Designing an antibody against a Mycolicibacterium monooxygenase

The target is an antibiotic biosynthesis monooxygenase from Mycolicibacterium bacteremicum. Its binding site centers on a proline-rich stretch running from Lys75 to Lys89, flanked by a helix and a segment near the start of the chain. Every structure and binding effect described here is computed, and none has been measured.

Target sequence: MSVTVLLELRFQPDAVDRAREVMGRALTDTRAFAGNVVTDVLIDEDDETHWIIYEVWESVDHDEAYRAFRAGEGKLTDLPPLLAAPPNKTRYTTSDV

Starting antibody Fv: VH: EVKLVESEGGLVQPGSSMKFSCTASGFTFSDYWMAWVRQVPGKGLEWVANILNGGDWTDYLDSLKSRFIISRDNAKNILYLQMSSLKSEDTATYYCARSESAIFFDYWGQGTTLTVSS VL: DIVMTQSQKFMSTSVGDRVSVTCKASQNIEWFLAWYQQKPGQSPKALIYSDDTRHSGVPDRFTGSGSGTDFTLTINNVQSEDLAYFCQQAFNTGLTFGGGTKLEIK

Folding the sequences together gives this model.
Amino acid sequence: MSVTVLLELRFQPDAVDRAREVMGRALTDTRAFAGNVVTDVLIDEDDETHWIIYEVWESVDHDEAYRAFRAGEGKLTDLPPLLAAPPNKTRYTTSDV
Amino acid sequence: EVKLVESEGGLVQPGSSMKFSCTASGFTFSDYWMAWVRQVPGKGLEWVANILNGGDWTDYLDSLKSRFIISRDNAKNILYLQMSSLKSEDTATYYCARSESAIFFDYWGQGTTLTVSS
Amino acid sequence: DIVMTQSQKFMSTSVGDRVSVTCKASQNIEWFLAWYQQKPGQSPKALIYSDDTRHSGVPDRFTGSGSGTDFTLTINNVQSEDLAYFCQQAFNTGLTFGGGTKLEIK
């Protein structure tokens, strides 16, 4: 069963260009990771520092494997210095509503 | 040298209001997130509030949101914490803190003690 | 709310020892963990952020490790008086701290 993950990022005002560079490299790995169906960067029209990373995974297990990668070998050590707030990550199931 | 100096603390009665200030020097104040963190006797550290570089975004510990207001004056390099309807549980040492990334506090002031007691 | 638990409030040790301070998160915080040192009567000082990255000027005898829910601060060559160590998370909601671990030097 596919799952959707929304990762909310808020960057410091002067960090947007660096954020594009860091996230561009990071999300190349994300899009190539086993079970990633789609990964999109959504930028708030009114606030370029406010991003939502929209991810769809083939299953919960695929998302968990990706999270394990990011906690270890794939850790994004150059991302935290760019943040203006704690990242916010939530996983969703799709409804037929 | 980065310095953060909190205003003098005090002893107040329950229901009182009080305002702390924190004067910053040794860095470009308007480039950094600022925060208040308190240390409750016997309980440890508790995050109170964060404020963005420009002051237009704030976040609070949920239980304090209705009574505490964080603000900053970037022209004067001062961070503020306005506290109202004070309770005995607000007794703590309050630290002004600087953050490079809003998730890690790299410099802390000396702290200032608030005692709320009848 | 993410609860950070430091199960040992006190640890006895001697100068020159190697000690490990542990911190457990109530849910997966990936690597969004920091460590602080506090001397009696003083404010906290930054040690480690992003789980294992030393803050500027912090000696390499301090090492952060772990991920997910279980984190460790390893202190080699313990050097001085009674110090406390606190972990802190910054993931999803708010920022929360562990209760602290105080080293008692013989």

Antibody residues are marked HC (heavy chain) or LC (light chain) and numbered sequentially along each chain. Unmarked residues belong to the target. The starting design is the first running best.

1. Changing LC Asp51 to Lys and LC Phe91 to Trp is predicted to diminish binding sharply. The aspartate forms a salt bridge with Lys75, and the phenylalanine rests against Pro87 and Lys89. The mutant has no reliable pose; charge repulsion or the larger ring could be responsible.

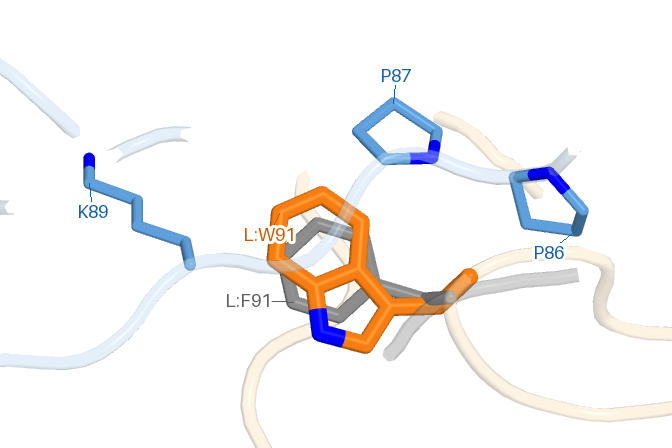
LC Phe91 to Trp near Pro86, Pro87 and Lys89, with the old side chain gray, the new one orange and the target's residues blue. Throughout, dashed lines are the polar contacts of just the one model drawn; the text counts only contacts that most of the models share.

2. With LC Asn92 changed to Gln, predicted affinity is lower. The asparagine, in CDR-L3, hydrogen bonds to the backbone of Pro87 and Lys89, whereas glutamine only grazes that stretch. Its extra methylene probably spoils a closely spaced fit.

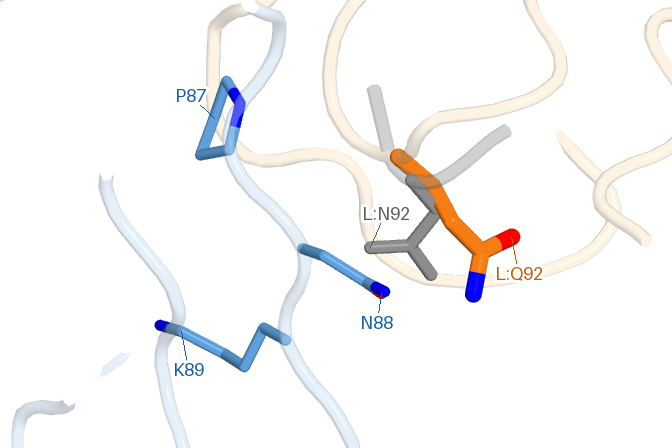
LC Asn92 to Gln beside Pro87, Asn88 and Lys89.

3. Pairing HC Ala102 to Gly with LC Asn92 to Gln is expected to reduce affinity. Glycine lacks the methyl group that lies against Ala84, but no dependable pose emerges, and the glutamine is already unfavorable alone.

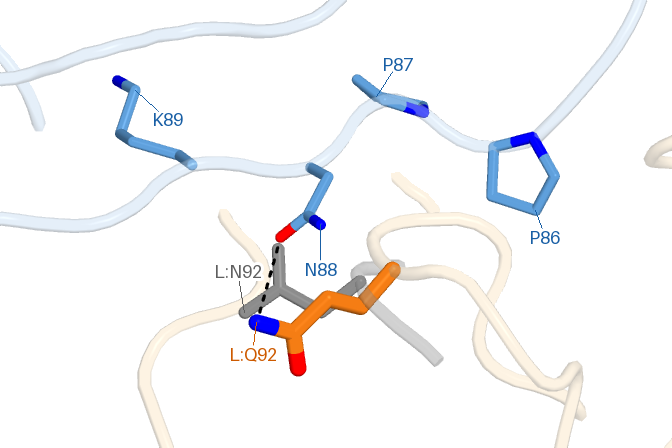
LC Asn92 to Gln with target residues Pro86 through Lys89.

4. For HC Ile103 to Leu plus LC Phe91 to His, predicted affinity falls. Leucine keeps the contacts with Pro80 and Pro86, while histidine keeps Lys89 but loses Pro87. HC Ser101 also lets go of Pro80 and Pro81. A more polar ring may suit proline less well, though neither change is tested alone.

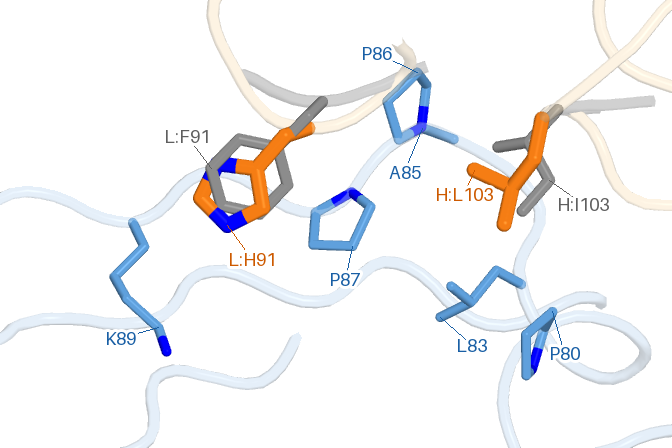
HC Ile103 to Leu and LC Phe91 to His around Pro80, Pro86, Pro87 and Lys89.

5. Changing HC Trp57 to Asp, HC Ala102 to Thr, LC Trp31 to Glu and LC Asp52 to Tyr is predicted to diminish binding greatly. Previously, LC Trp31 covers Lys75 and Leu76, LC Asp52 pairs with Lys75, HC Ala102 meets Ala84, and HC Trp57 brushes Arg10 and Ala85. Trading nonpolar surface for charge may hurt, but there is no trustworthy pose to check.

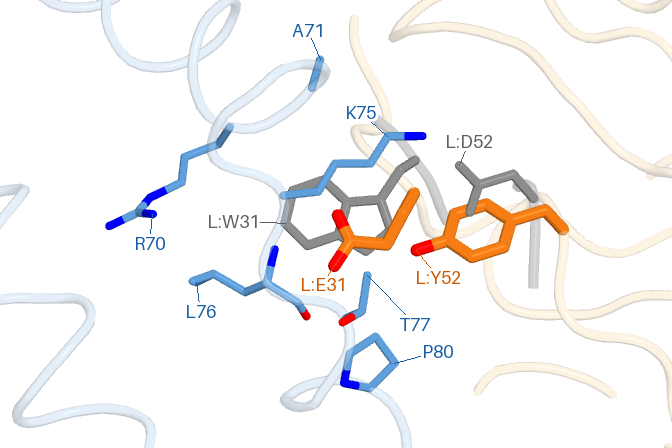
LC Trp31 to Glu and LC Asp52 to Tyr near Lys75, Leu76 and Pro80.

6. HC Asp31 to Ser together with LC Thr93 to Tyr is predicted to boost binding. Serine removes a negative charge close to Asp14, and tyrosine lightly touches Asn88, where threonine has no lasting contact. Relief of repulsion and added surface are both plausible causes. This mutant becomes the running best.

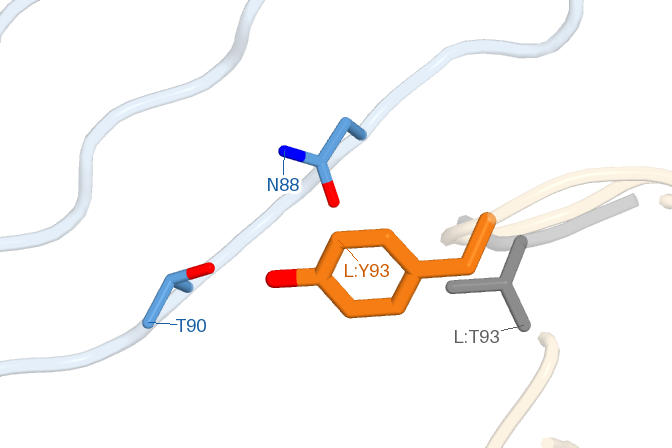
LC Thr93 to Tyr next to Asn88 and Thr90.

7. With HC Ser101 to Pro, HC Ile103 to Val, LC Trp31 to Leu and LC Thr53 to Arg, predicted affinity is higher. In CDR-H3, position 101 moves from Pro80 to Gln12 and Pro81, and position 103 from Pro80 to Ala85 and Pro86. LC Leu31 keeps the tryptophan's Pro80 contact and trades Ala71, Lys75 and Leu76 for Thr77, whose backbone gains a hydrogen bond from LC Arg53. Salt bridges from LC Glu30 to Arg67 and LC Asp52 to Lys75 disappear, so a better overall fit seems to outweigh them. All four changes carry forward.

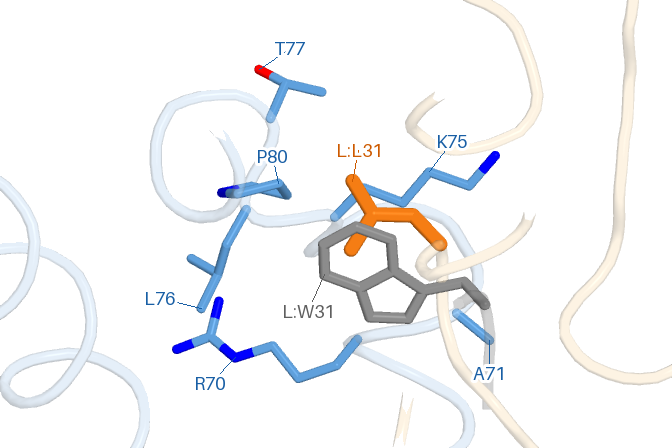
LC Trp31 to Leu among Ala71, Lys75, Leu76, Thr77 and Pro80.

8. The change of HC Ser99 to Ile is expected to enhance affinity. Serine makes no steady contact, and isoleucine only skims Ala84, but HC Trp33 now lies against Arg10 and LC Ser50 against Pro80. The branched, nonpolar side chain may help indirectly by bracing CDR-H3. It joins the running best.

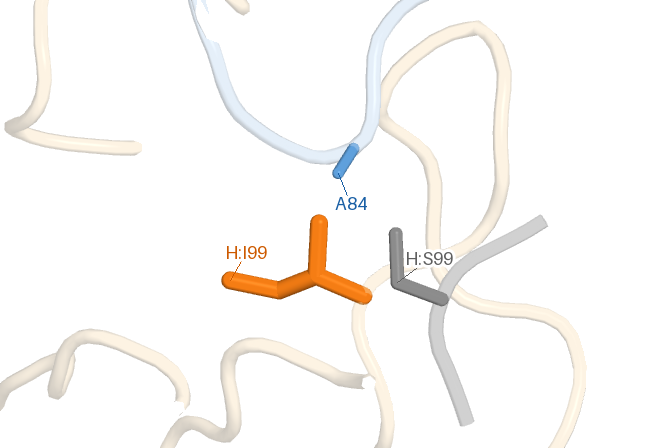
HC Ser99 to Ile beside Ala84.

9. Changing HC Glu100 to Gly is predicted to diminish binding. The glutamate has no persistent target contact, and glycine brushes Gln12 and Leu83, so the contacts do not explain the loss. Glycine may leave CDR-H3 too flexible.

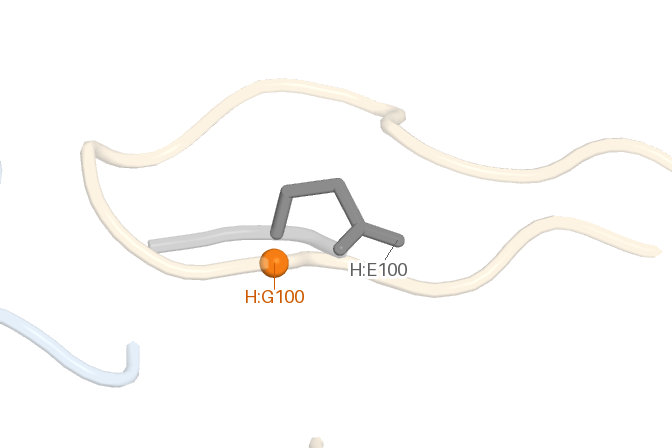
HC Glu100 to Gly, with no target residue close enough to be drawn.

10. Predicted affinity rises with HC Leu52 to Asn and LC Phe32 to Tyr. The asparagine gives up a faint touch on Arg10, which HC Trp57 now packs against. Tyrosine loses Leu83 but keeps an aromatic ring on Pro80 and Pro87, while HC Pro101 regains Pro81 and LC Ala90 regains Pro86. The benefit may come from these neighbors settling in, and both changes are kept.

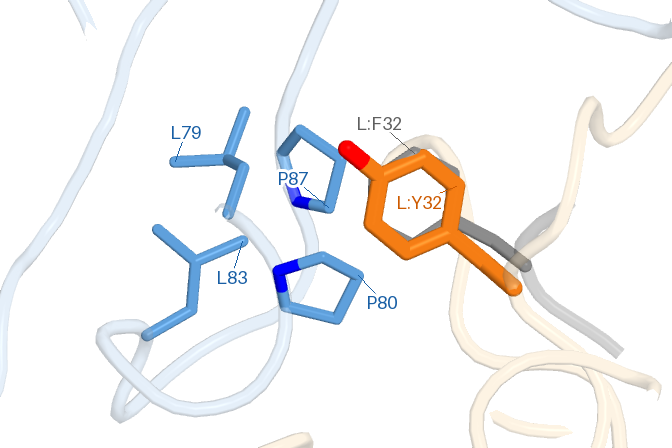
LC Phe32 to Tyr near Leu79, Pro80, Leu83 and Pro87.

11. Combining HC Gly54 to Arg with HC Glu100 to Gly is expected to reduce affinity. Arginine adds a salt bridge to Asp47, and the new glycine's backbone hydrogen bonds to Gln12. However, HC Pro101 loses Gln12, LC Leu31 loses Lys75 and LC Ala90 loses Pro86. The new polar contacts apparently cannot offset the glycine's cost.

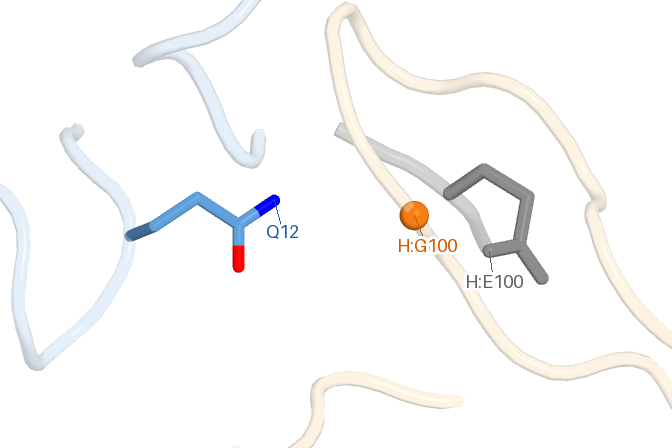
HC Glu100 to Gly beside Gln12.

12. HC Gly54 to Arg alone leaves predicted affinity about the same. Glycine makes no stable contact, and here arginine only grazes Asp47, which points to HC Gly100 as the liability in the previous mutant. The running best is unchanged.

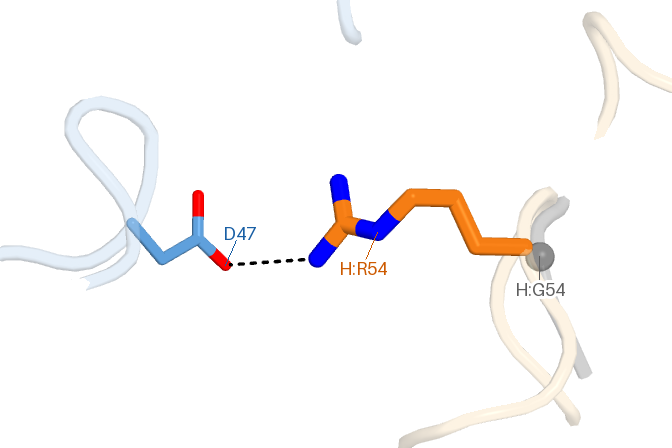
HC Gly54 to Arg near Asp47.

13. With HC Tyr32 to Phe and HC Glu100 to Gly, predicted affinity is much lower. Neither ring holds a contact with the target. The glycine again bonds to Gln12, while HC Pro101 and LC Ala90 again lose their packing on Gln12 and Pro86. The missing hydroxyl might matter within the antibody, but the contacts leave the size of the drop unexplained.

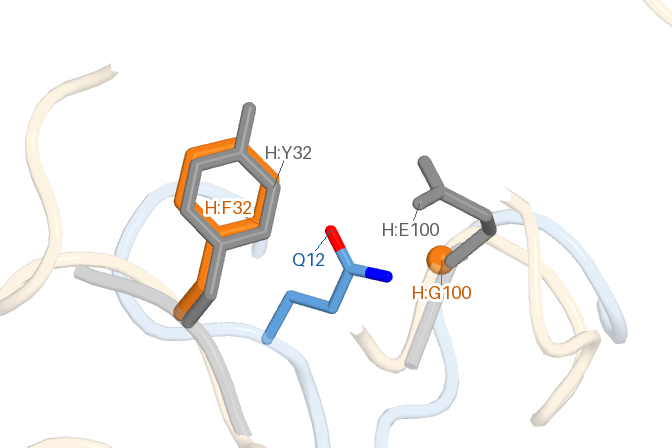
HC Glu100 to Gly and HC Tyr32 to Phe, shown with Gln12.

14. A mutant carrying HC Asn53 to His, HC Ile99 to Val, HC Val103 to Ile and LC Asp51 to Ser is predicted to diminish binding. The first two keep their light touches on Pro13 and Ala84. HC Ile103 loses Ala84, and LC Ser51 forfeits the salt bridge to Lys75, which also slips from LC Leu31 and LC Gly66. Releasing that lysine is a likely contributor, though it is not isolated.

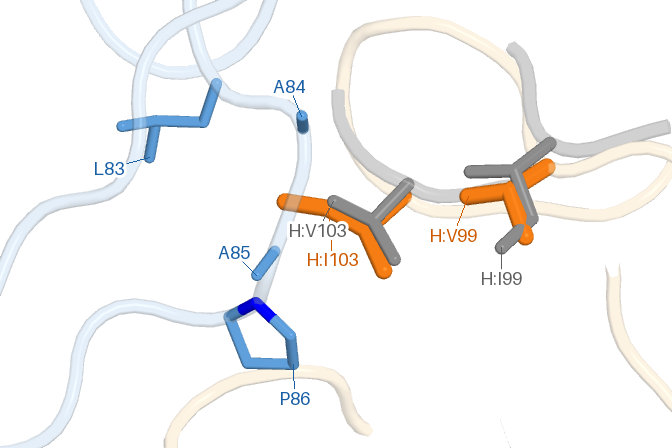
HC Val103 to Ile and HC Ile99 to Val along Leu83, Ala84, Ala85 and Pro86.

15. Changing LC Tyr32 to Lys is expected to reduce affinity severely. Tyrosine lies against Pro80 and Pro87, and the lysine mutant yields no convincing pose. A flexible, charged chain is probably a poor substitute for a flat ring against prolines.

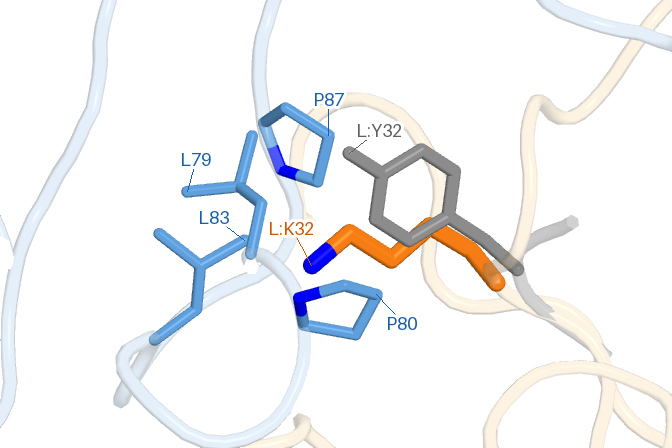
LC Tyr32 to Lys laid onto the earlier design's pose, near Pro80, Leu83 and Pro87.

16. For HC Ile99 to Ser, HC Ala102 to Val, LC Glu30 to Leu and LC Tyr32 to Gly, predicted affinity is far lower. HC Ser99 no longer reaches Ala84, and HC Val102 lacks the alanine's backbone hydrogen bonds to Pro80 and Leu83. LC Leu30 trades Arg70 and the Lys89 salt bridge for Ala71, while LC Gly32 leaves both prolines. The losses probably add up.

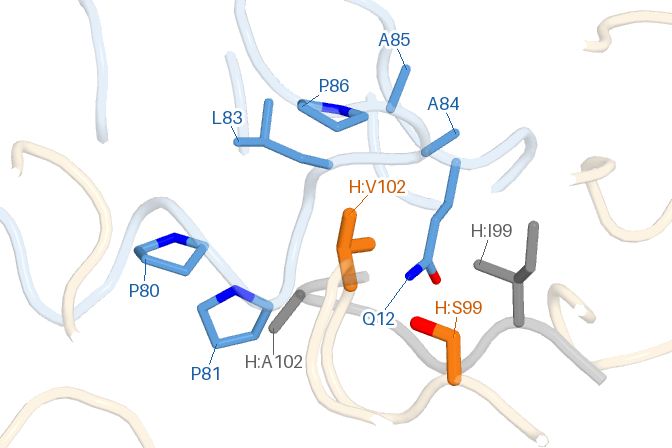
HC Ala102 to Val and HC Ile99 to Ser near Pro80, Leu83 and Ala84.

17. LC Leu31 to Gly with LC Leu95 to Phe is predicted to diminish binding substantially. Glycine retains just a trace of Lys75 from the leucine's contacts with Lys75, Thr77 and Pro80, and phenylalanine fails to hold Pro86. HC Ala102 also loses its backbone bond to Leu83. Both leucines may help seat the antibody, though their effects cannot be separated.

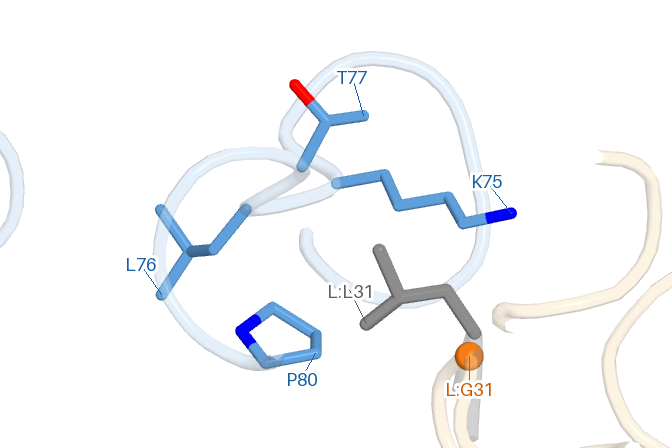
LC Leu31 to Gly near Lys75, Leu76, Thr77 and Pro80.

The overall best is mutant 10, which includes the changes from mutants 6, 7 and 8. Its modelled interface is confident, and its predicted affinity is far higher than that of the starting design.

Final sequence: VH: EVKLVESEGGLVQPGSSMKFSCTASGFTFSSYWMAWVRQVPGKGLEWVANINNGGDWTDYLDSLKSRFIISRDNAKNILYLQMSSLKSEDTATYYCARIEPAVFFDYWGQGTTLTVSS VL: DIVMTQSQKFMSTSVGDRVSVTCKASQNIELYLAWYQQKPGQSPKALIYSDDRRHSGVPDRFTGSGSGTDFTLTINNVQSEDLAYFCQQAFNYGLTFGGGTKLEIK

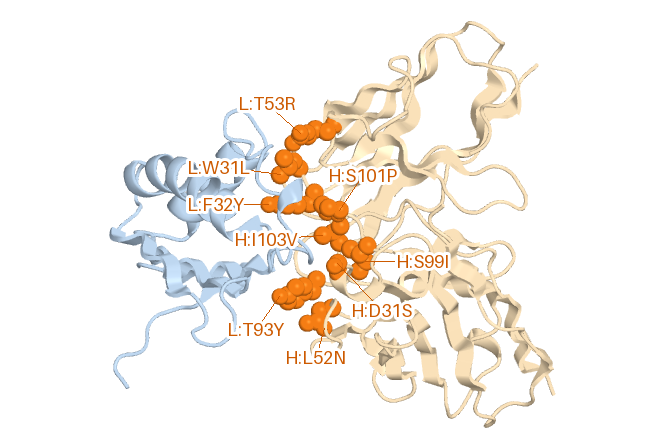
The whole final complex, with the target pale blue, the antibody pale orange and the side chains that differ from the start as orange spheres.

For this target, the predictions favor close nonpolar packing along Pro80 to Pro87. That means an aromatic ring at LC 32, Phe at LC 91, Leu at LC 31 and LC 95, and compact Pro, Ala and Val at HC 101 to 103, supported by Ile at HC 99. HC Trp33 and HC Trp57 cover Arg10. Around this core, the favored design pairs LC Asp51 with Lys75 and LC Glu30 with Lys89, while LC Asn92, LC Arg53 and HC Ala102 hydrogen bond to the target's backbone.

The clearest things to avoid, each predicted to diminish binding on its own, are Lys at LC 32, Gln at LC 92 and Gly at HC 100. Evidence from combined changes also argues against losing the acid at LC 51, placing an acid at HC 31 near Asp14, or stripping the side chains from LC 31 and LC 32.